# A minibinder on a mushroom ricin B lectin domain

## The covered surface

The binder covered a patch of short strands and adjoining loops on the ricin B lectin domain-containing protein of Agaricus bisporus. Aromatic side chains and a methionine lay in the middle of this patch, with exposed backbone beside them and acidic residues toward either end.

Target sequence: MAQARKIPLDLPGTRILNGANWANNSATENLATNSGTLIIFDQSTPGQDADRWLIHNYLDGYKIFNMGSNNWASVSRGNTVLGVPEFDGQTCKWAIEYSGNGEEFWIRVPREGGGGAVWTIRPASDQGPTTVFLDLLKETDPNQRIKFVV

Starting sequence of the 84-residue minibinder: SKEGLSPEELEKIREKFLKEFRKLEKKYNINKNQPNKKILEEFLEAVRKLAKKYPEQEDEAKRLIEDYKEKFEINKKYQELKKQ

This is the structural model for those sequences.
């Protein structure tokens, strides 16, 4: 089978990849708000399942949970995506759409009629970690391409 | 009750509730490690008591209780799978 278009639902060993990097989240490291922590894309294997995720159906979209931090991926201030401990249906609901290319997807803020901003993995600053921002979809931008690996 | 409160008063109540809720999260260390069942139940009982103090936030409190129950079940199933 040449096309893998299925999102791995309810498989808590799932990694979320961008290029050669994968997402991790800690409850205590890389704090960005009083309760929210950065979602870091790198090649680290931090202990306690910080790089393992569960994708679960939520209404007409998905919610994305980190097995190590017990955080939900959430829209946050400044067009960022953080891991946060409290689920909120307005900020923690995601669309996940097949990009039409290989095993790659876009993770998108749900919007009526489509076209919401997507996860965009890039450095927070010149000296900062590679983390998740929200930006307009650019279909050729590799920093917006997501793979799910179980 | 909600009948006598302005939107500004309701927002201040919500902010106080959330501030106290986050203190409970820290007290029980509920988010940094997988909680055991006893710690979860003590935390949830504390949240129910907090909801009685802020009845305008009853729906929010119920939602938070269900969220933490769900997170516990997710982690329980994951730990069982890792042992297989």
């Amino acid at each position: 089978m040449a096309q893998a278009r299925k999102i791995p639902l309810d498989l808590p060993g799932t990694r979320i990849l961008n290029g050669a990097n994968w997402a991790n989240n800690s409850a205590t490291e890389n704090l960005a708000t009083n309760s929210g922590t950065l979602i870091i894309f790198d090649q680290s294997t931090p202990g306690q399942d910080a790089d393992r995720w569960l994708i679960h159906n939520y209404l007409d979209g998905y919610k994305i949970f980190n097995m190590g931090s017990n955080n939900w991926a959430s829209v946050s201030r400044g067009n960022t995506v953080l891991g946060v401990p409290e689920f909120d249906g307005q900020t923690c609901k995601w669309a996940i759409e097949y990009s039409g290319n290989g095993e790659e997807f876009w993770i998108r803020v749900p919007r009526e009629g489509g076209g919401g901003a997507v996860w965009t993995i890039r450095p927070a600053s010149d000296q900062g970690p590679t983390t998740v921002f929200l930006d307009l979809l650019k279909e050729t931008d590799p920093n917006q391409r997501i793979k799910f690996v179980v | 009750s909600k009948e006598g409160l302005s939107p500004e008063e309701l927002e201040k109540i919500r902010e106080k509730f959330l501030k106290e809720f986050r203190k409970l999260e820290k007290k029980y260390n509920i988010n940094k490690n997988q909680p055991n069942k006893k710690i979860l139940e003590e935390f949830l009982e504390a949240v129910r008591k907090l909801a009685k103090k802020y009845p305008e936030q009853e729906d929010e409190a119920k939602r938070l209780i269900e969220d933490y129950k769900e997170k516990f079940e997710i982690n329980k199933k994951y730990q069982e799978l890792k042992k297989q």

Nothing was measured in the laboratory; the structures and the effects of the swaps were all computed predictions.

In the starting design, binder helix 3 supplied most of the interface. Its K71 and I74 rested on the hydrophobic surface of target F65, M67 and W72, its E70 paired with target K63, and its Y78 and K82 reached target D49. Binder helix 1 approached target E86. Each step made several swaps in the template, meaning the best design up to that point.

## The loop and helix 3 around target N70

Applied to the starting binder, N31Q, K32A and N75Q were predicted to benefit binding. Binder loop residues N31 and K32 had only grazed the target. Now Q31 hydrogen-bonded to the backbone of target S69, and the main chain at both loop positions bonded to target N70. On helix 3, Q75 kept the bond to target N70, packed against it and also reached the backbone of target M67. This fuller polar network may have helped, although no single swap could be credited. The variant became the template.

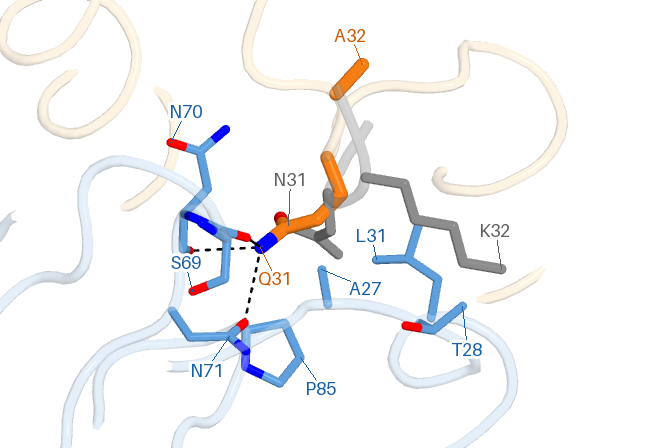
Binder swaps N31Q and K32A near target S69, N70 and P85, with old side chains in gray, new ones in orange and target residues in blue. In every panel, a dashed line is a polar contact in that particular model; the text follows the consensus of the predictions, so the two can differ.

The binder with K71A and L81K was predicted to be a far weaker hit than the template and was set aside. Binder K71 had lain across target F65, N70 and W72 while hydrogen-bonding to the backbone of target N70 and P85, and binder L81 had touched target P12. The variant could not be placed reliably. Alanine has neither the long aliphatic stem of lysine nor its amino group, a plausible cause, though L81K may have contributed.

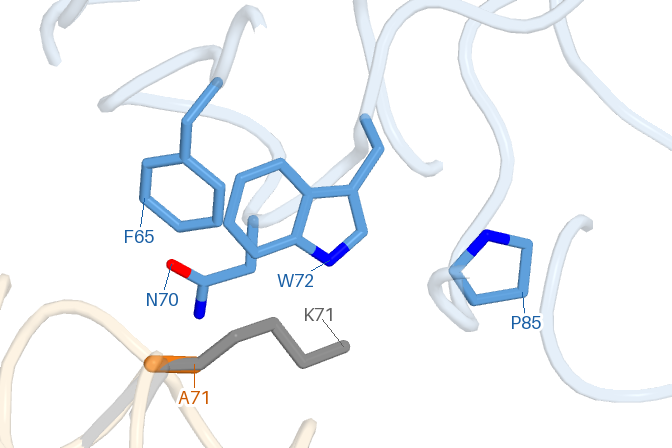
Binder swap K71A, with the variant laid onto the template's pose, beside target F65, N70, W72 and P85.

## Target E86 and the neighbouring surface

As for E25H and A32K, predicted binding improved. On helix 1, binder E25 had held a negative charge close to target E86, whereas H25 merely brushed that residue. Restoring binder K32 gave up a main-chain bond to target N70 and left only a faint contact with target A27. Elsewhere, binder Q31 gained packing on target N70, and binder Y68 on target E86. Relief of charge repulsion was a likely contributor, and both swaps were carried forward.

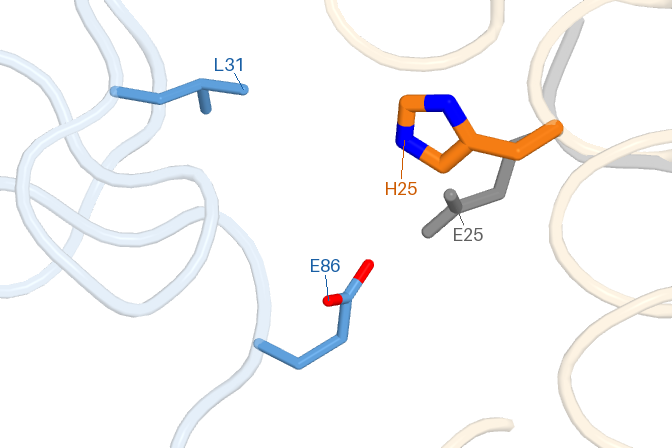
Binder swap E25H with target L31 and E86.

The binder bearing Q31N and Y68R was expected to engage the target less tightly than the template did. The shorter N31 still held target N70 but lost target S69, N71 and P85. On helix 3, R68 replaced the tyrosine's hydrogen bond and packing at target E86 with a salt bridge. Meanwhile binder R22 lost its own bridge to that glutamate, and binder D67 left target F87 and sat near the like charge of target E86. The new ion pair apparently did not repay these changes, and the template stood.

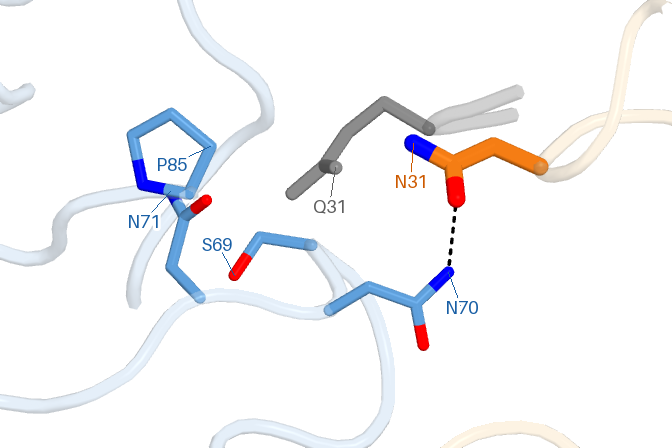
Binder swap Q31N among target S69, N70, N71 and P85.

Together, K71R, I74T and Q75W appeared severely detrimental to modelled binding and were discarded. Binder K71 and Q75 had both hydrogen-bonded to target backbone, and I74 between them had covered target L54, F65 and M67. No dependable pose emerged for the variant. Two bulkier side chains flanking a smaller, more polar one may have been a poor match for this surface.

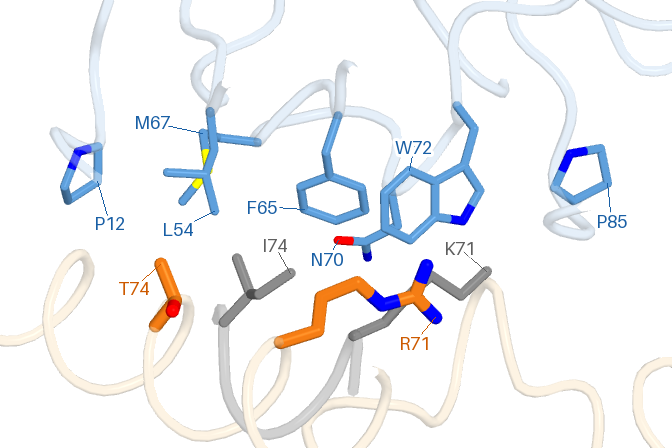
Binder swaps K71R and I74T with target L54, F65, M67 and W72.

With H25R and L64F in place, predicted binding rose. Where the histidine had scarcely reached the target, binder R25 lay against target P85 and E86 and formed a salt bridge with the latter, while binder R22 lost its bridge. On helix 3, F64 packed on target E86 as the leucine had. In the binder loop, K32 gained a main-chain bond to target N70, and N33 bonded to the backbone of target Q48 and M67. The progression from acidic to largely neutral to basic at binder position 25 suggested charge complementarity, though it was never tested alone. This design became the template.

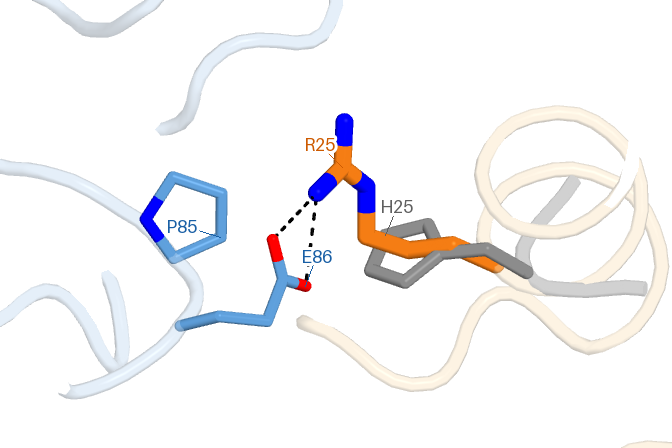
Binder swap H25R beside target P85 and E86.

## The strand surface from target K63 to W72

Introduced into this template, K32F and E70P were predicted to be highly detrimental, and neither was kept. Binder K32 had contributed its main-chain bond to target N70, and binder E70 had bridged to target K63 while leaning on target W72. The variant's placement was too uncertain to yield contacts. Proline lacks the amide hydrogen that a helix needs and could have distorted helix 3, although the loop swap could not be excluded.

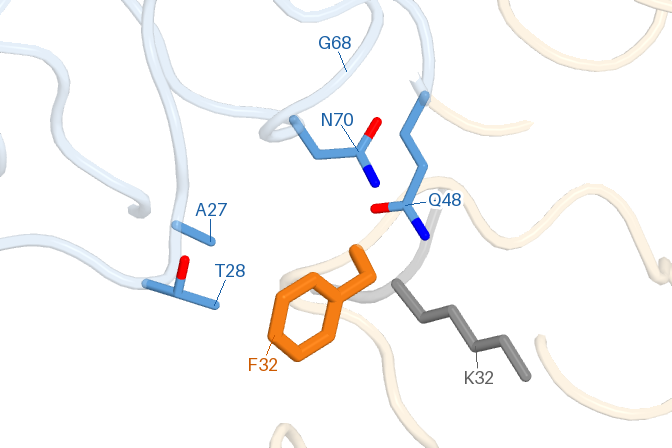
Binder swap K32F near target A27, Q48, G68 and N70.

The next step, K26H with D67E and E70L, gave a predicted hit comparable to the template, which was retained. Binder position 26 on helix 1 made no lasting contact in either form. Binder L70 gave up the salt bridge but packed on target K63 and W72. Binder E67 took over the bridge to target K63 and stayed against target F87, without the aspartate's hydrogen bonds to target W72 and F87. One acid seemed able to stand in for the other.

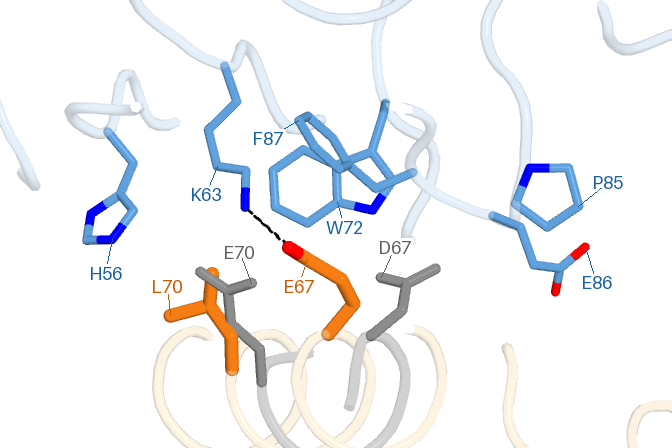
Binder swaps D67E and E70L with target K63, W72 and F87.

In the case of K71I and Q75Y, computed binding suffered greatly, and the pair was dropped. Binder I71 packed on target L54, F65 and W72, and binder Y75 on target M67, but the hydrogen bonds from both positions vanished. The binder shifted, and its F21 and R25 lost hold of target E86. Hydrophobic contact alone was apparently insufficient to keep helix 3 in register.

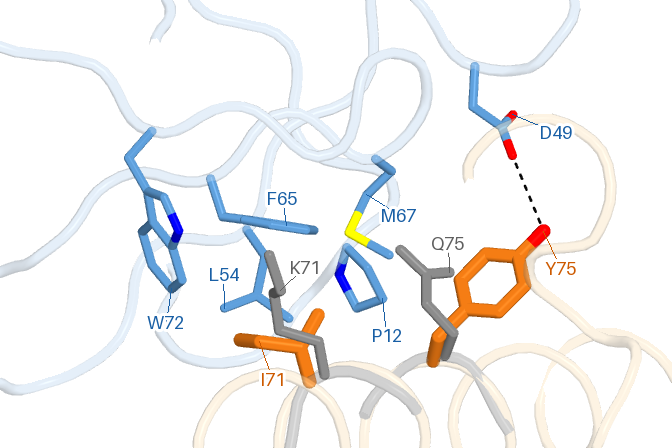
Binder swaps K71I and Q75Y, with the old binder laid onto the new pose, near target L54, F65, M67 and W72.

The binder bearing Q31N and Q75N was predicted to engage the target about as tightly as the template, which stayed in place. Both asparagines hydrogen-bonded to target N70, and binder N31 also kept target N71 and P85. The bonds to the backbone of target S69 and M67 were lost and thus seemed dispensable here. This cautioned against crediting the glutamines for the first step, or blaming Q31N alone for the decline it shared with Y68R.

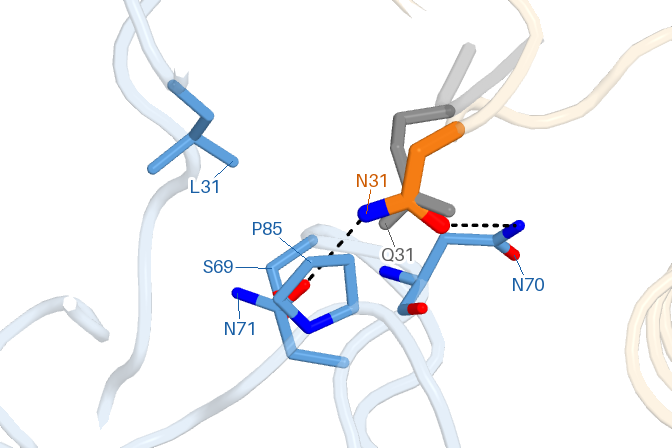
Binder swap Q31N with target L31, S69, N70, N71 and P85.

The swaps N33T and K71W appeared very harmful to predicted binding and were rejected. Binder W71 rested on target F65 and N70 without the lysine's backbone bonds. Binder T33 only skimmed target N70, whereas the asparagine had held target Q48, M67 and G68, and binder Q31 and K32 lost bonds too. The rigid indole may have fitted poorly while the loop loosened beside it.

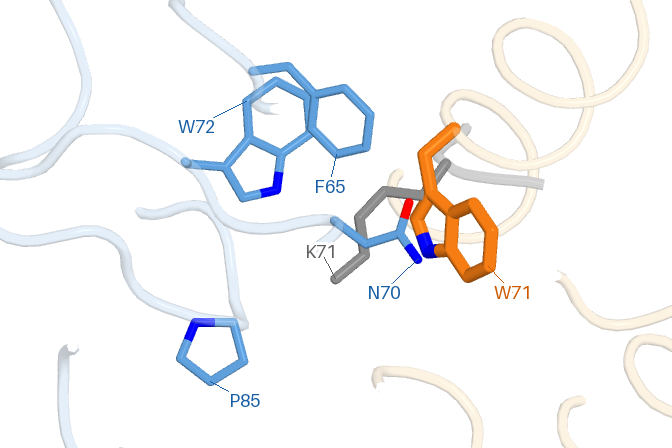
Binder swap K71W against target F65, N70, W72 and P85.

With Y68F and K71R in place, modelled binding fell, leaving the template unchanged. Lacking the hydroxyl, binder F68 no longer bonded to target E86 or stayed in contact with it. Binder R71 reproduced the lysine's contacts, yet binder D67 lost its bond to target W72, and binder N33 its bond to target M67. Either the missing hydroxyl or the broader guanidinium group could have been responsible.

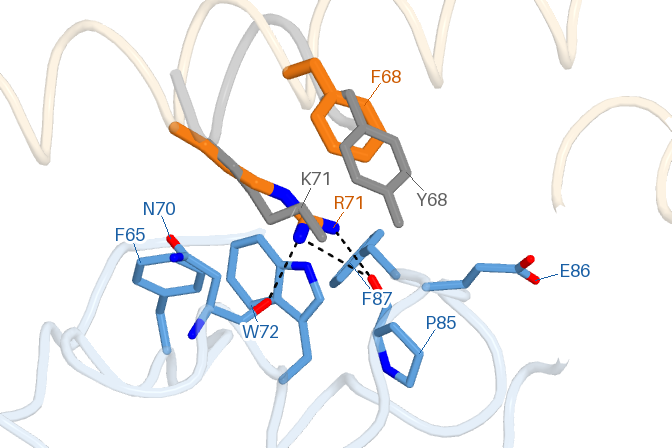
Binder swaps K71R and Y68F with target F65, W72, P85 and E86.

Applied to the same template, K71R, Q75R and L81I were predicted to be strongly detrimental and were not adopted. Binder R71 kept the backbone bonds but left target W72. Binder R75 packed on target F65 and N70 without the glutamine's hydrogen bonds, and I81 lost the leucine's marginal contact with target P12. Binder K32 and N33 also lost their hydrogen bonds, suggesting that the arginines crowded the region where loop and helix met the target.

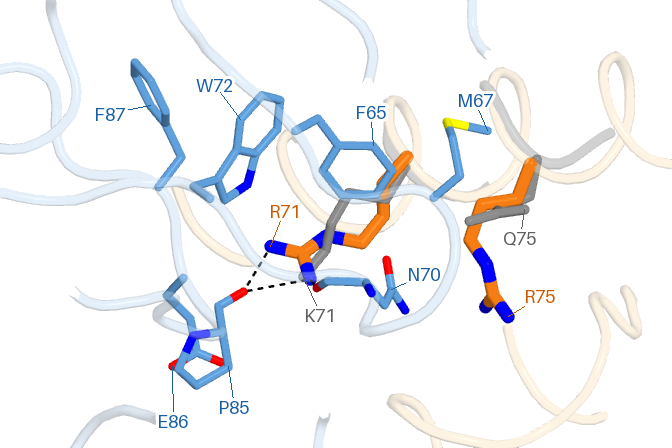
Binder swaps K71R and Q75R near target F65, M67, N70 and W72.

## The centre and its flanks at target F87 and D49

The binder with F21K, D67S and I74Q was a much weaker predicted hit than the template and went no further. Binder F21 had lain against target E86, binder D67 had bonded to target W72 and the backbone of target F87, and binder I74 had covered target F65 and M67. No trustworthy arrangement was found for the variant. Losing nonpolar packing on both helices while shortening a hydrogen-bonding side chain probably removed too much at once.

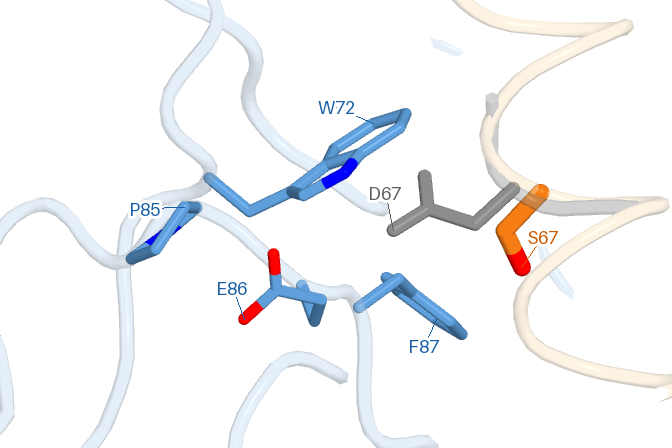
Binder swap D67S, with the variant laid onto the template's pose, beside target W72, E86 and F87.

As for K71M and K82S, predicted binding suffered badly, so the template remained. Binder M71 spread over target L54, H56, F65 and W72 but made no backbone bonds, and S82 lost the salt bridge to target D49. The pose moved, separating binder R25 from target E86. Because methionine resembles lysine in shape, this echo of K71I pointed to the amino group as an anchor, although the lost bridge may also have mattered.

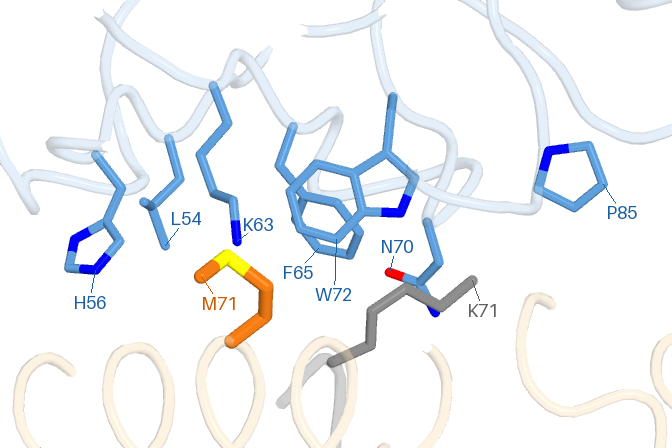
Binder swap K71M with target L54, H56, F65 and W72.

The binder bearing N33D, I74V and Y78I was expected to engage the target far less tightly and was not retained. Binder D33 lost the bonds to target Q48 and M67 and barely reached target N70. The smaller V74 kept target F65 but not target M67, while I78 kept target P12 and M67 but lost target D49. Thinner packing and missing hydrogen bonds plausibly added up.

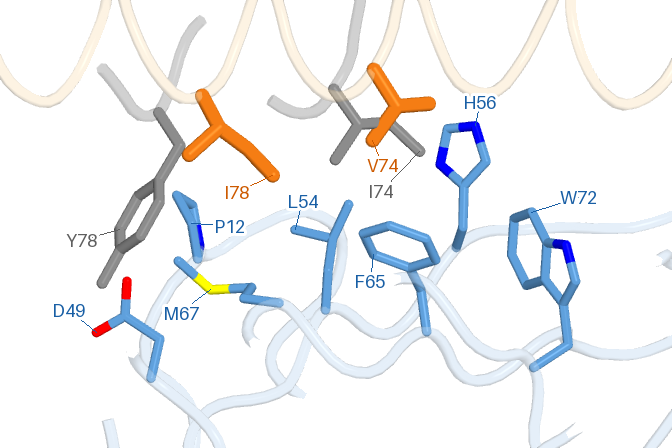
Binder swaps Y78I and I74V near target P12, D49, F65 and M67.

The pair R22Y and Q31K appeared inconsequential for computed binding, and the template was kept. Binder Y22 found target T33 and N34, where the arginine had lacked a stable partner. Binder K31 preserved the contacts with target S69, N71 and P85 but not with target N70, and binder N33 disengaged. Gains at the rim may have offset losses in the loop.

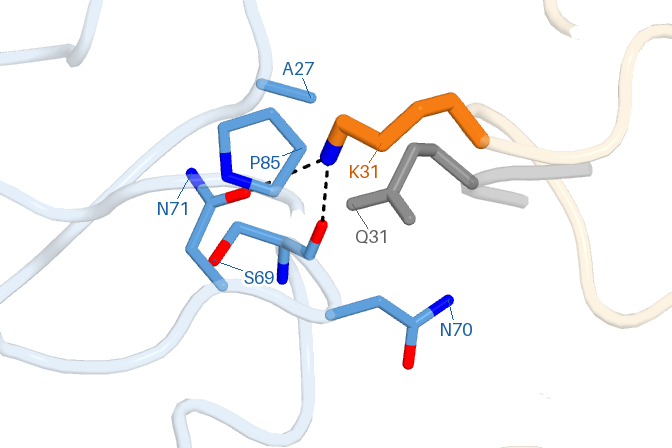
Binder swap Q31K among target S69, N70, N71 and P85.

With F64S, E70Q and K71R in place, predicted binding fell sharply, and the swaps were discarded. Binder S64 no longer reached target E86, and Q70 exchanged the salt bridge and packing on target W72 for hydrogen bonds to target H56 and K63. Binder R71 matched the lysine's contacts, but binder F21, K32 and N33 each lost an interaction. The cost may therefore have been spread across the interface.

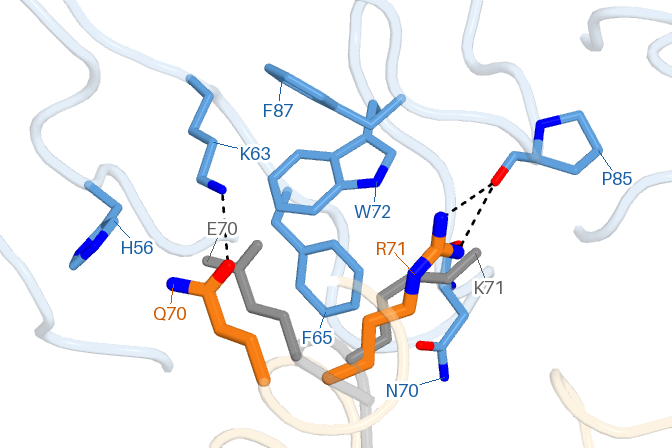
Binder swaps K71R and E70Q with target H56, K63, F65 and W72.

## The interface as a whole

The best design was the template formed at the sixth step. It differed from the start by E25R, N31Q, L64F and N75Q, and was predicted to bind far better, with a confidently modelled interface.

Final sequence: SKEGLSPEELEKIREKFLKEFRKLRKKYNIQKNQPNKKILEEFLEAVRKLAKKYPEQEDEAKRFIEDYKEKFEIQKKYQELKKQ

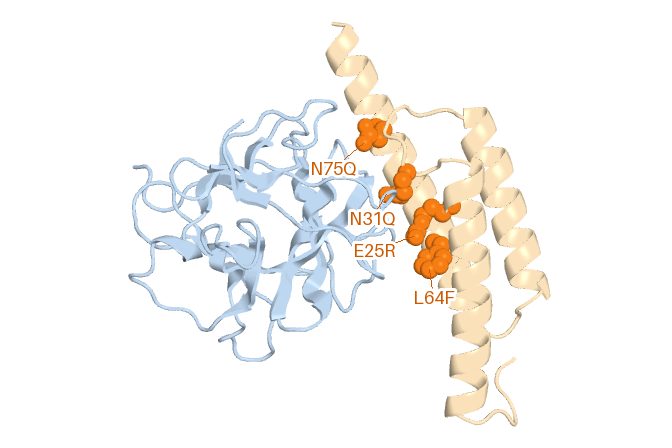
The whole final complex, with the target in pale blue, the binder in pale orange and side chains that differ from the start as orange spheres.

The predictions most consistently favored lysine at binder position 71, with its stem on target F65 and W72 and its tip bonded to target backbone. Every replacement fared worse, even arginine, though always in company with other swaps. Around it, the preferred designs kept a hydrophobic I74 over target F65 and M67, an amide at position 75 for target N70, and an acid at position 70 or 67 for target K63.

On the flanks, they favored binder Y78 and K82 facing target D49, and a basic R25 together with aromatic F21, F64 and Y68 around target E86. The binder loop was more tolerant at position 31, where glutamine, asparagine and lysine all occurred in comparable designs. The predictions argued against an acid at binder position 25, proline within helix 3, bulky residues at position 75, smaller or polar ones at position 74, and trading the central hydrogen bonds for hydrophobic contact alone.